Biochemist: The target is an esterase from Sulfolobaceae: MQNLEYVFEDVVRIYDTDAQGIAHYAAYYRFFTNTIEKFFNEKVGIPYPNVNEELWFVMVESHAVYHKPVKLGDRLTVLLSVKLLSKKVIRFDLKILNKGDLTTEGYLIQVAINPKIWKSVEIPKEILDKLSLT

The starting nanobody, numbered sequentially, is: EVQLVESGGGLVQPGGSLRLSCTTSTSISSFDLMGWYRQAPGKQRELVASITTSGNTVYADSMKGRFTISRDNARNTVFLEMNNLTTEDTAVYYCNALNFFDTSGLDNYWGQGTQVTVSS

The two are predicted to dock like this:
């Protein structure tokens, strides 16, 4: 069973929507990313995605399935779970509920990179401990 | 079959308090997320509070500071402590439980609801 790490409430804003007030597909990545940012900042206590000058998390794959549209002003519950795929690679799984109904699900896969040399690195143990991924 | 049973609703005066309970037919530890939603007449259902198996909570902004969600694994029960109630809190309150899956979908379960009425 995958462990649910974080739950966040977001709101569909005018800049997320098209002319009919329906969230554009790109807006869902704002909901995903905003939830991950809040998780890191508020629960883990480290910056994201640029953790420091020697560690960035860089997206290498993303996926989303849209079951139901969301509209301007909807209050969304975003569910986040996190797991290691390797010592260098994290997977974030996200689901979006609107009024308790599943509307969207997706994942982001990110690699730990040292930006000074632009090479993948192992996630430092202290970071894994803060993420509870040990 | 998973069943969720709410209790603790009723009539209360403004400024009063209530404690809602949701008891499950299975262990609450088997659910990734449990929570409370409410629906007032003529309004859409809205999140009140939710809690993960690890104890992570989220509250709707309007409930912050007044409502507290908690869990008791031994009793298979999730509680909602509601304080400083106003007439705006009058609604049917529903218990919800779900299991999160990393590949697709989720299992989503709802209780029948319990009425909370705040009136002087």
């Amino acid at each position: 069973m995958q462990n649910l790490e974080y739950v966040f409430e977001d709101v569909v804003r005018i800049y997320d929507t098209d002319a009919q007030g329906i969230a554009h597909y790109a807006a869902y990545y704002r909901f995903f990313t905003n939830t991950i940012e809040k998780f890191f900042n508020e629960k883990v206590g480290i910056p994201y995605p640029n953790v420091n000058e020697e560690l960035w998390f860089v997206m290498v794959e993303s996926h989303a399935v849209y079951h139901k549209p969301v509209k301007l002003g909807d209050r969304l519950t975003v569910l986040l779970s996190v797991k290691l795929l390797s010592k260098k690679v994290i997977r974030f799984d996200l689901k979006i509920l609107n009024k308790g109904d599943l509307t969207t699900e997706g994942y982001l896969i990110q690699v730990a990179i040292n930006p000074k040399i632009w090479k993948s690195v192992e996630i430092p143990k202290e970071i894994l401990d803060k993420l509870s991924l040990t | 079959e998973v069943q969720l049973v709410e209790s603790g609703g009723g009539l209360v005066q403004p400024g009063g308090s209530l404690r809602l309970s949701c008891t499950t037919s299975t262990s609450i530890s088997s659910f990734d997320l449990m929570g409370w939603y409410r629906q007032a007449p003529g309004k859409q259902r809205e999140l009140v509070a939710s809690i993960t198996t690890s104890g992570n909570t989220v509250y709707a902004d309007s409930m912050k500071g007044r409502f507290t969600i908690s869990r008791d694994n031994a009793r298979n029960t999730v509680f909602l402590e509601m304080n400083n109630l106003t007439t705006e809190d009058t609604a049917v309150y529903y218990c919800n439980a779900l299991n999160f899956f990393d590949t697709s979908g989720l299992d989503n379960y709802w209780g029948q609801g319990t009425q909370v009425t705040v009136s002087s």

Structural biologist: Every structure and every effect on binding here is computed rather than measured.

Biochemist: What does S30T/F100Y/D102E do to the nanobody?

Structural biologist: It ranks far lower, with no reliable binding pose. Originally, CDR3's F100 lies against target Q2, L79, S81, D93 and K95, D102 forms a salt bridge with target K83, and CDR1's S30 makes no lasting contact. No single mutation can be blamed.

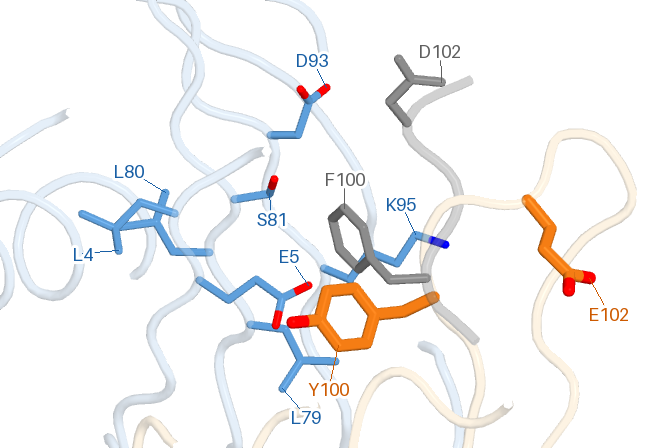
F100Y and D102E near target L79, S81, D93 and K95, with old side chains gray, new ones orange and target residues blue. Only one of the repeated predictions is pictured each time, with dashes for its possible hydrogen bonds; the description keeps to bonds found in a majority of the models.

Biochemist: And G105S, in CDR3?

Structural biologist: Predicted binding is weaker, and the pose becomes uncertain. The glycine's backbone hydrogen-bonds to target K95 and E105. A side chain may crowd that close approach or disfavor the backbone shape.

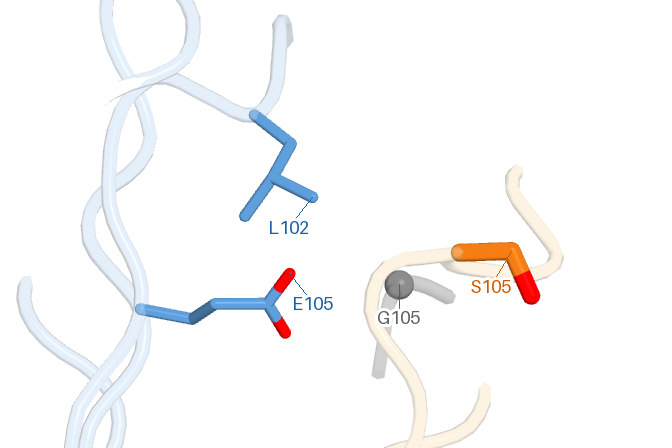
G105S near target L102 and E105.

Biochemist: How about D32I, in CDR1?

Structural biologist: It is predicted to be strongly deleterious. The aspartate rests against target L4, which might seem to invite a hydrophobic partner, yet isoleucine leaves no dependable pose. The contacts don't explain why.

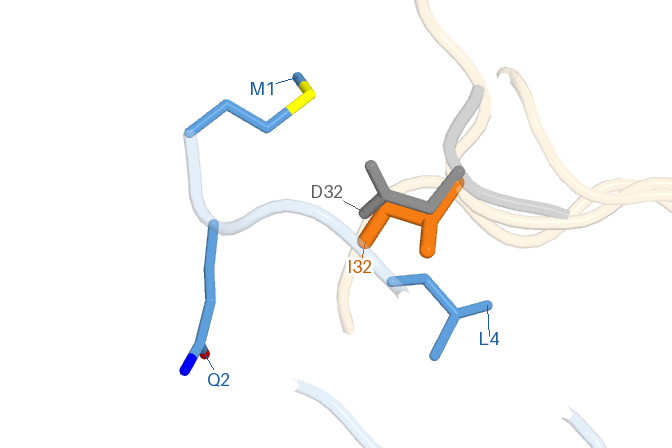
D32I, overlaid on the parent's pose, near target M1, Q2 and L4.

Biochemist: What about F101P, in CDR3?

Structural biologist: It ranks far higher and becomes the parent. Proline gives up a backbone hydrogen bond to target K95 and only grazes it, while binder V58 loses target F8. However, binder F100 now reaches target L94, and binder S104 hydrogen-bonds to target E105. The loop may settle more favorably.

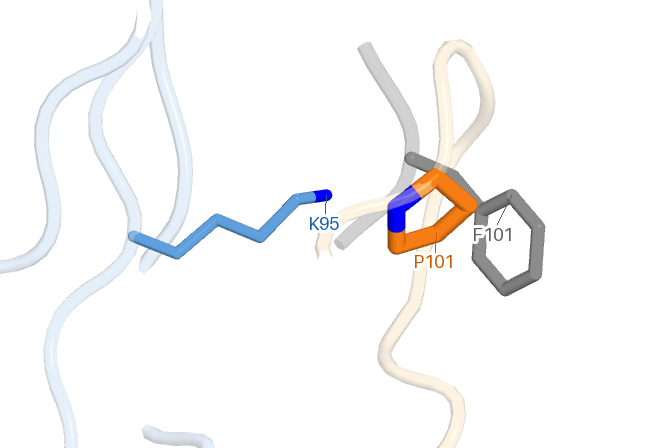
F101P beside target K95.

Biochemist: On that parent, D32G?

Structural biologist: Predicted binding is weaker. Glycine loses target L4 and merely brushes E5 and L79. The nanobody shifts, and its L33 and F100 also leave L4, suggesting that the aspartate helps position this edge of the interface.

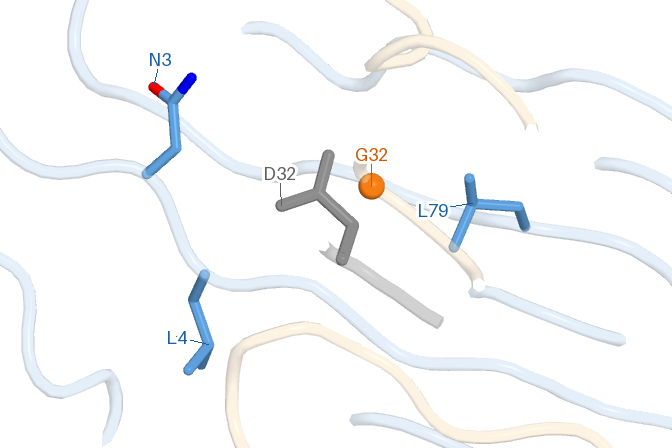
D32G near target N3, L4 and L79.

Biochemist: How does N56M/V58Y/G105W fare?

Structural biologist: It ranks far lower, without a credible pose. In the parent's CDR2, N56 skims target E5, Y6 and V7, and V58 contacts V7. Tryptophan could disrupt G105's backbone bonds, consistent with the serine result, but its effect isn't isolated.

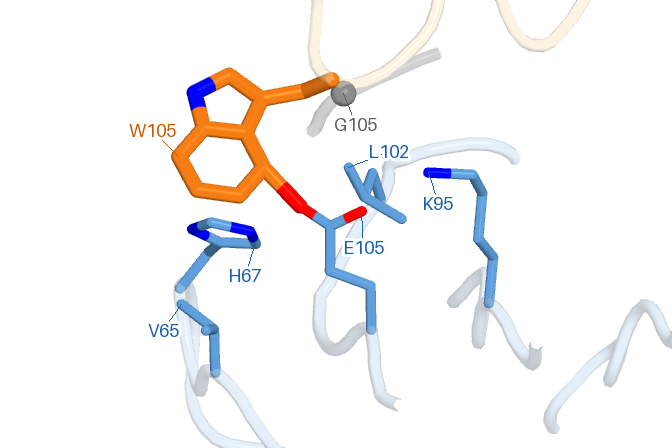
G105W near target H67, K95, L102 and E105.

Biochemist: And D32L/L98M/S104Y?

Structural biologist: Predicted binding is much weaker, with the pose unresolved. These mutations change the residues meeting target L4, L79 and E105, respectively. The larger side chains may fit poorly, though any of them could be responsible.

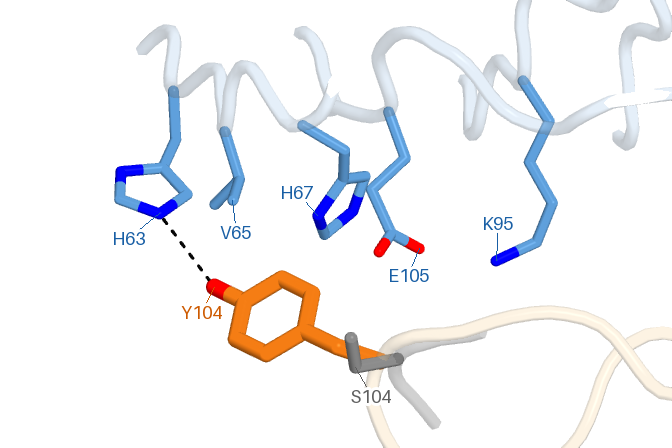
S104Y near target H63, H67, K95 and E105.

Biochemist: What happens with D32S/S50N/F100H?

Structural biologist: The mutant ranks far lower, and the pose moves. Binder S32 and H100 both hydrogen-bond to target E5, while CDR2 position 50 swaps a faint touch on target V7 for one on T77. The new bonds apparently cannot replace the phenylalanine's broad contact with target L4, L79, L94 and their neighbors.

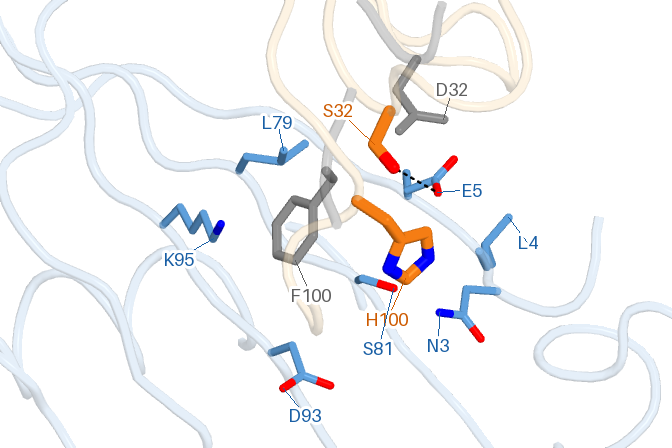
F100H and D32S near target L4, E5, L79 and K95.

Biochemist: And S104N alone?

Structural biologist: It is predicted to be strongly deleterious. Asparagine still touches target E105 but lacks serine's hydrogen bond, and binder F100 loses target L94. A short hydroxyl side chain probably fits this spot better than a longer amide.

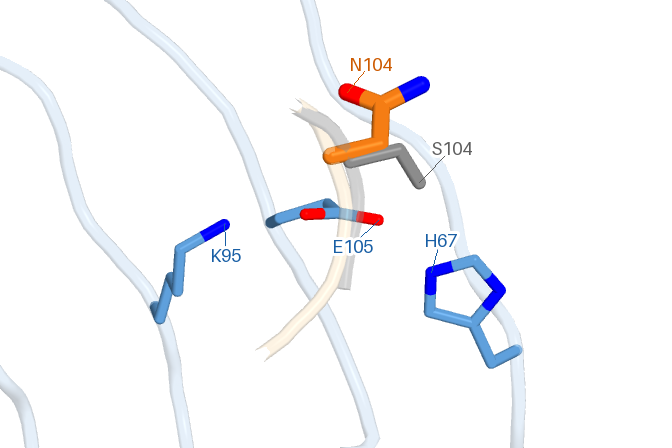
S104N near target H67, K95 and E105.

Biochemist: What about N56Y/S104E/L106M?

Structural biologist: It ranks far lower, and no trustworthy pose emerges. In the parent, S104 bonds to target E105 and L106 leans on target L102. Glutamate at 104 could repel E105, though the other mutations may contribute.

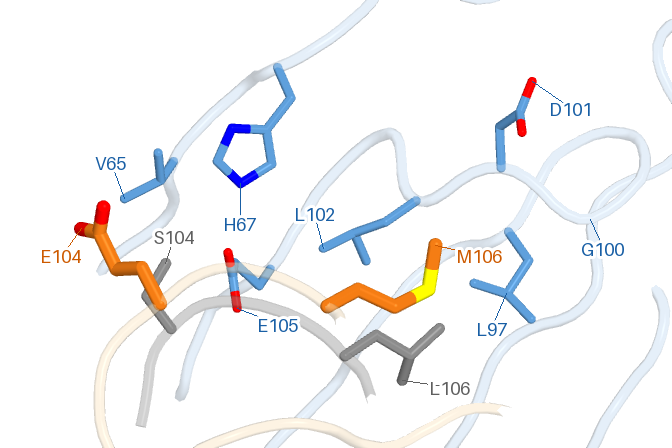
L106M and S104E near target H67, L97, L102 and E105.

Biochemist: And N56Y/G105R?

Structural biologist: Predicted binding is much weaker, with no settled pose. Arginine may obstruct the backbone's approach to target K95 and E105, or tyrosine may be too bulky near target Y6. This mutant cannot separate the two.

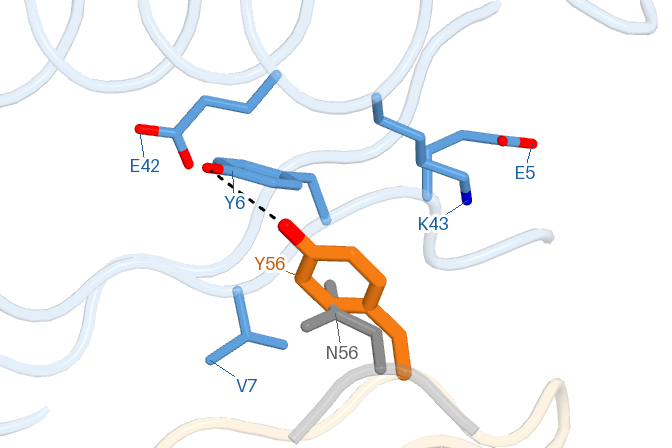
N56Y near target E5, Y6, V7 and K43.

Biochemist: How does N56I/F100W compare?

Structural biologist: It ranks higher and is carried forward. Isoleucine turns a marginal contact into packing against target Y6 and K43. Tryptophan keeps the phenylalanine's partners and adds target Q2 and L80. Binder L98 loses target L79, and binder T103 and S104 lose hydrogen bonds to target K95 and E105. Extra nonpolar contact plausibly outweighs those losses, though neither mutation earns the credit alone.

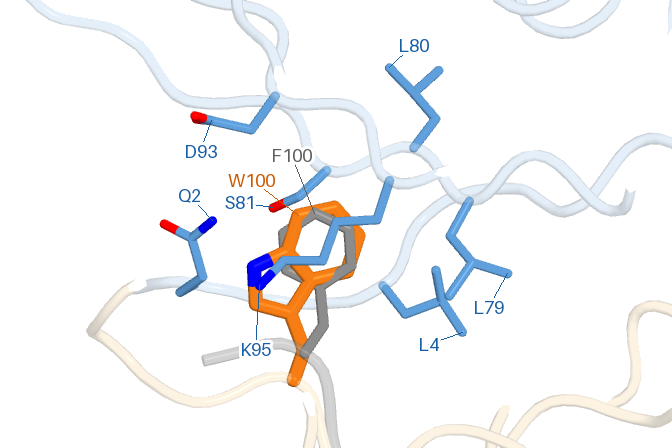
F100W near target Q2, L4, L79, L80 and K95.

Biochemist: Next, S50V/T52I/P101L?

Structural biologist: The combination is predicted to be beneficial, making it the parent. In CDR2, glancing contacts become firm ones: V50 meets target V7, and I52 covers target L4, Y6 and V7. Branched hydrophobic side chains seem to suit that largely nonpolar stretch. L101 restores the backbone bond to target K95. Binder V58, L98 and S104 regain target F8, L79 and E105, respectively, while W100 releases Q2 and L80. The individual contributions remain unknown.

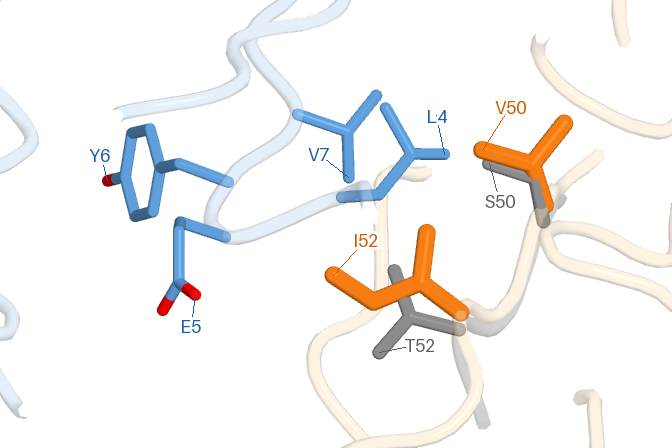
T52I and S50V near target L4, Y6 and V7.

Biochemist: What does V50S/T53R/W100F do?

Structural biologist: It ranks far lower. Serine lets go of target V7, and position 53 makes no stable contact before or after. Phenylalanine retains target L4, L79 and K95 but loses S81, D93 and L94, and binder L33 leaves L4. Reduced packing is the likely cost.

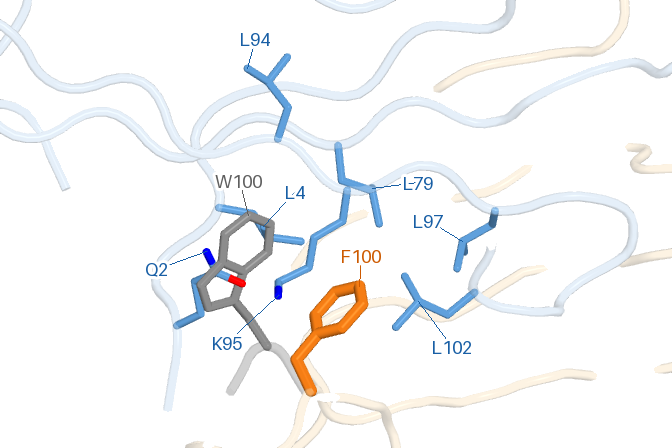
W100F near target L4, L79, L94 and K95.

Biochemist: And V58F/W100Q/D102Q?

Structural biologist: Predicted binding is much weaker. Glutamine at 100 hydrogen-bonds to target S81 and touches K95, but abandons tryptophan's other partners. Binder F58 trades target F8 for Y6, binder I52 loses Y6 and V7, and binder D32 loses L4. Position 102 has no persistent contact either way. Again, a polar bond seems a poor exchange for broad packing.

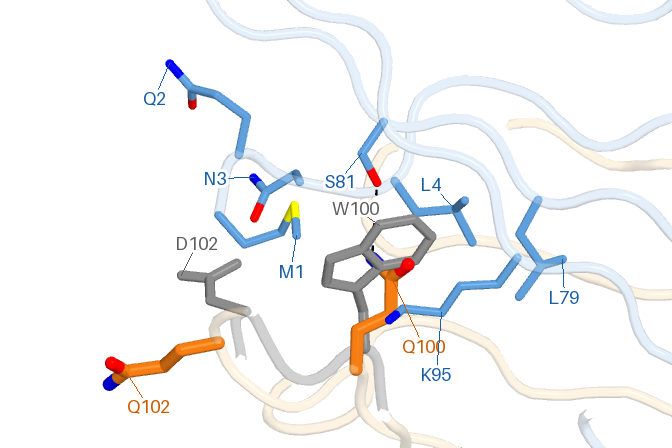
W100Q and D102Q near target L4, L79, S81 and K95.

Biochemist: Which design ranks highest overall?

Structural biologist: The one carrying S50V/T52I/N56I/F100W/F101L, which ranks far above the start and has a confidently predicted interface: EVQLVESGGGLVQPGGSLRLSCTTSTSISSFDLMGWYRQAPGKQRELVAVIITSGITVYADSMKGRFTISRDNARNTVFLEMNNLTTEDTAVYYCNALNWLDTSGLDNYWGQGTQVTVSS

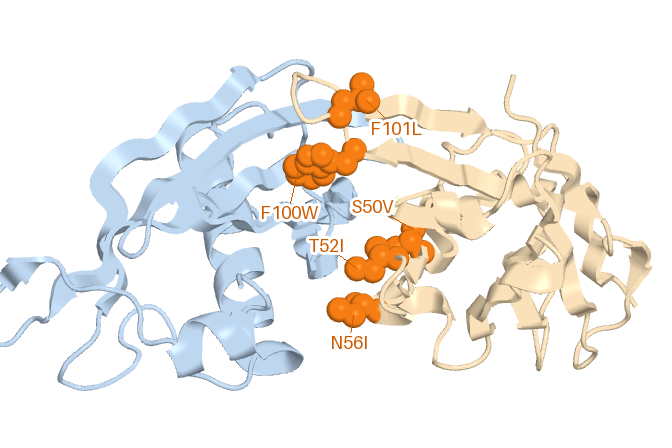
The final complex, with the target pale blue, the binder pale orange and side chains differing from the start as orange spheres.

Biochemist: So what does this target want from a binder?

Structural biologist: The predictions favor hydrophobic coverage of its exposed strands. That means branched aliphatic residues at binder positions 50, 52, 56 and 58, over target L4 to F8, and a large aromatic at 100, tryptophan in the best design, spanning target L4, L79, L94 and K95. Position 101 accepts proline or leucine.

They also favor keeping binder D32 beside target L4, and the small S104 and G105 against target E105 and K95. The framework, never varied, contributes too: Y37, Q44, R45 and W110 meet the target's K99 to D101 loop, with R45 forming a salt bridge to D101.

Avoid replacing D32 or enlarging 104 or 105, where even single mutations rank lower. Polar residues at 100 and aromatics at 56 or 58 also look unfavorable, although that evidence comes only from combined mutations.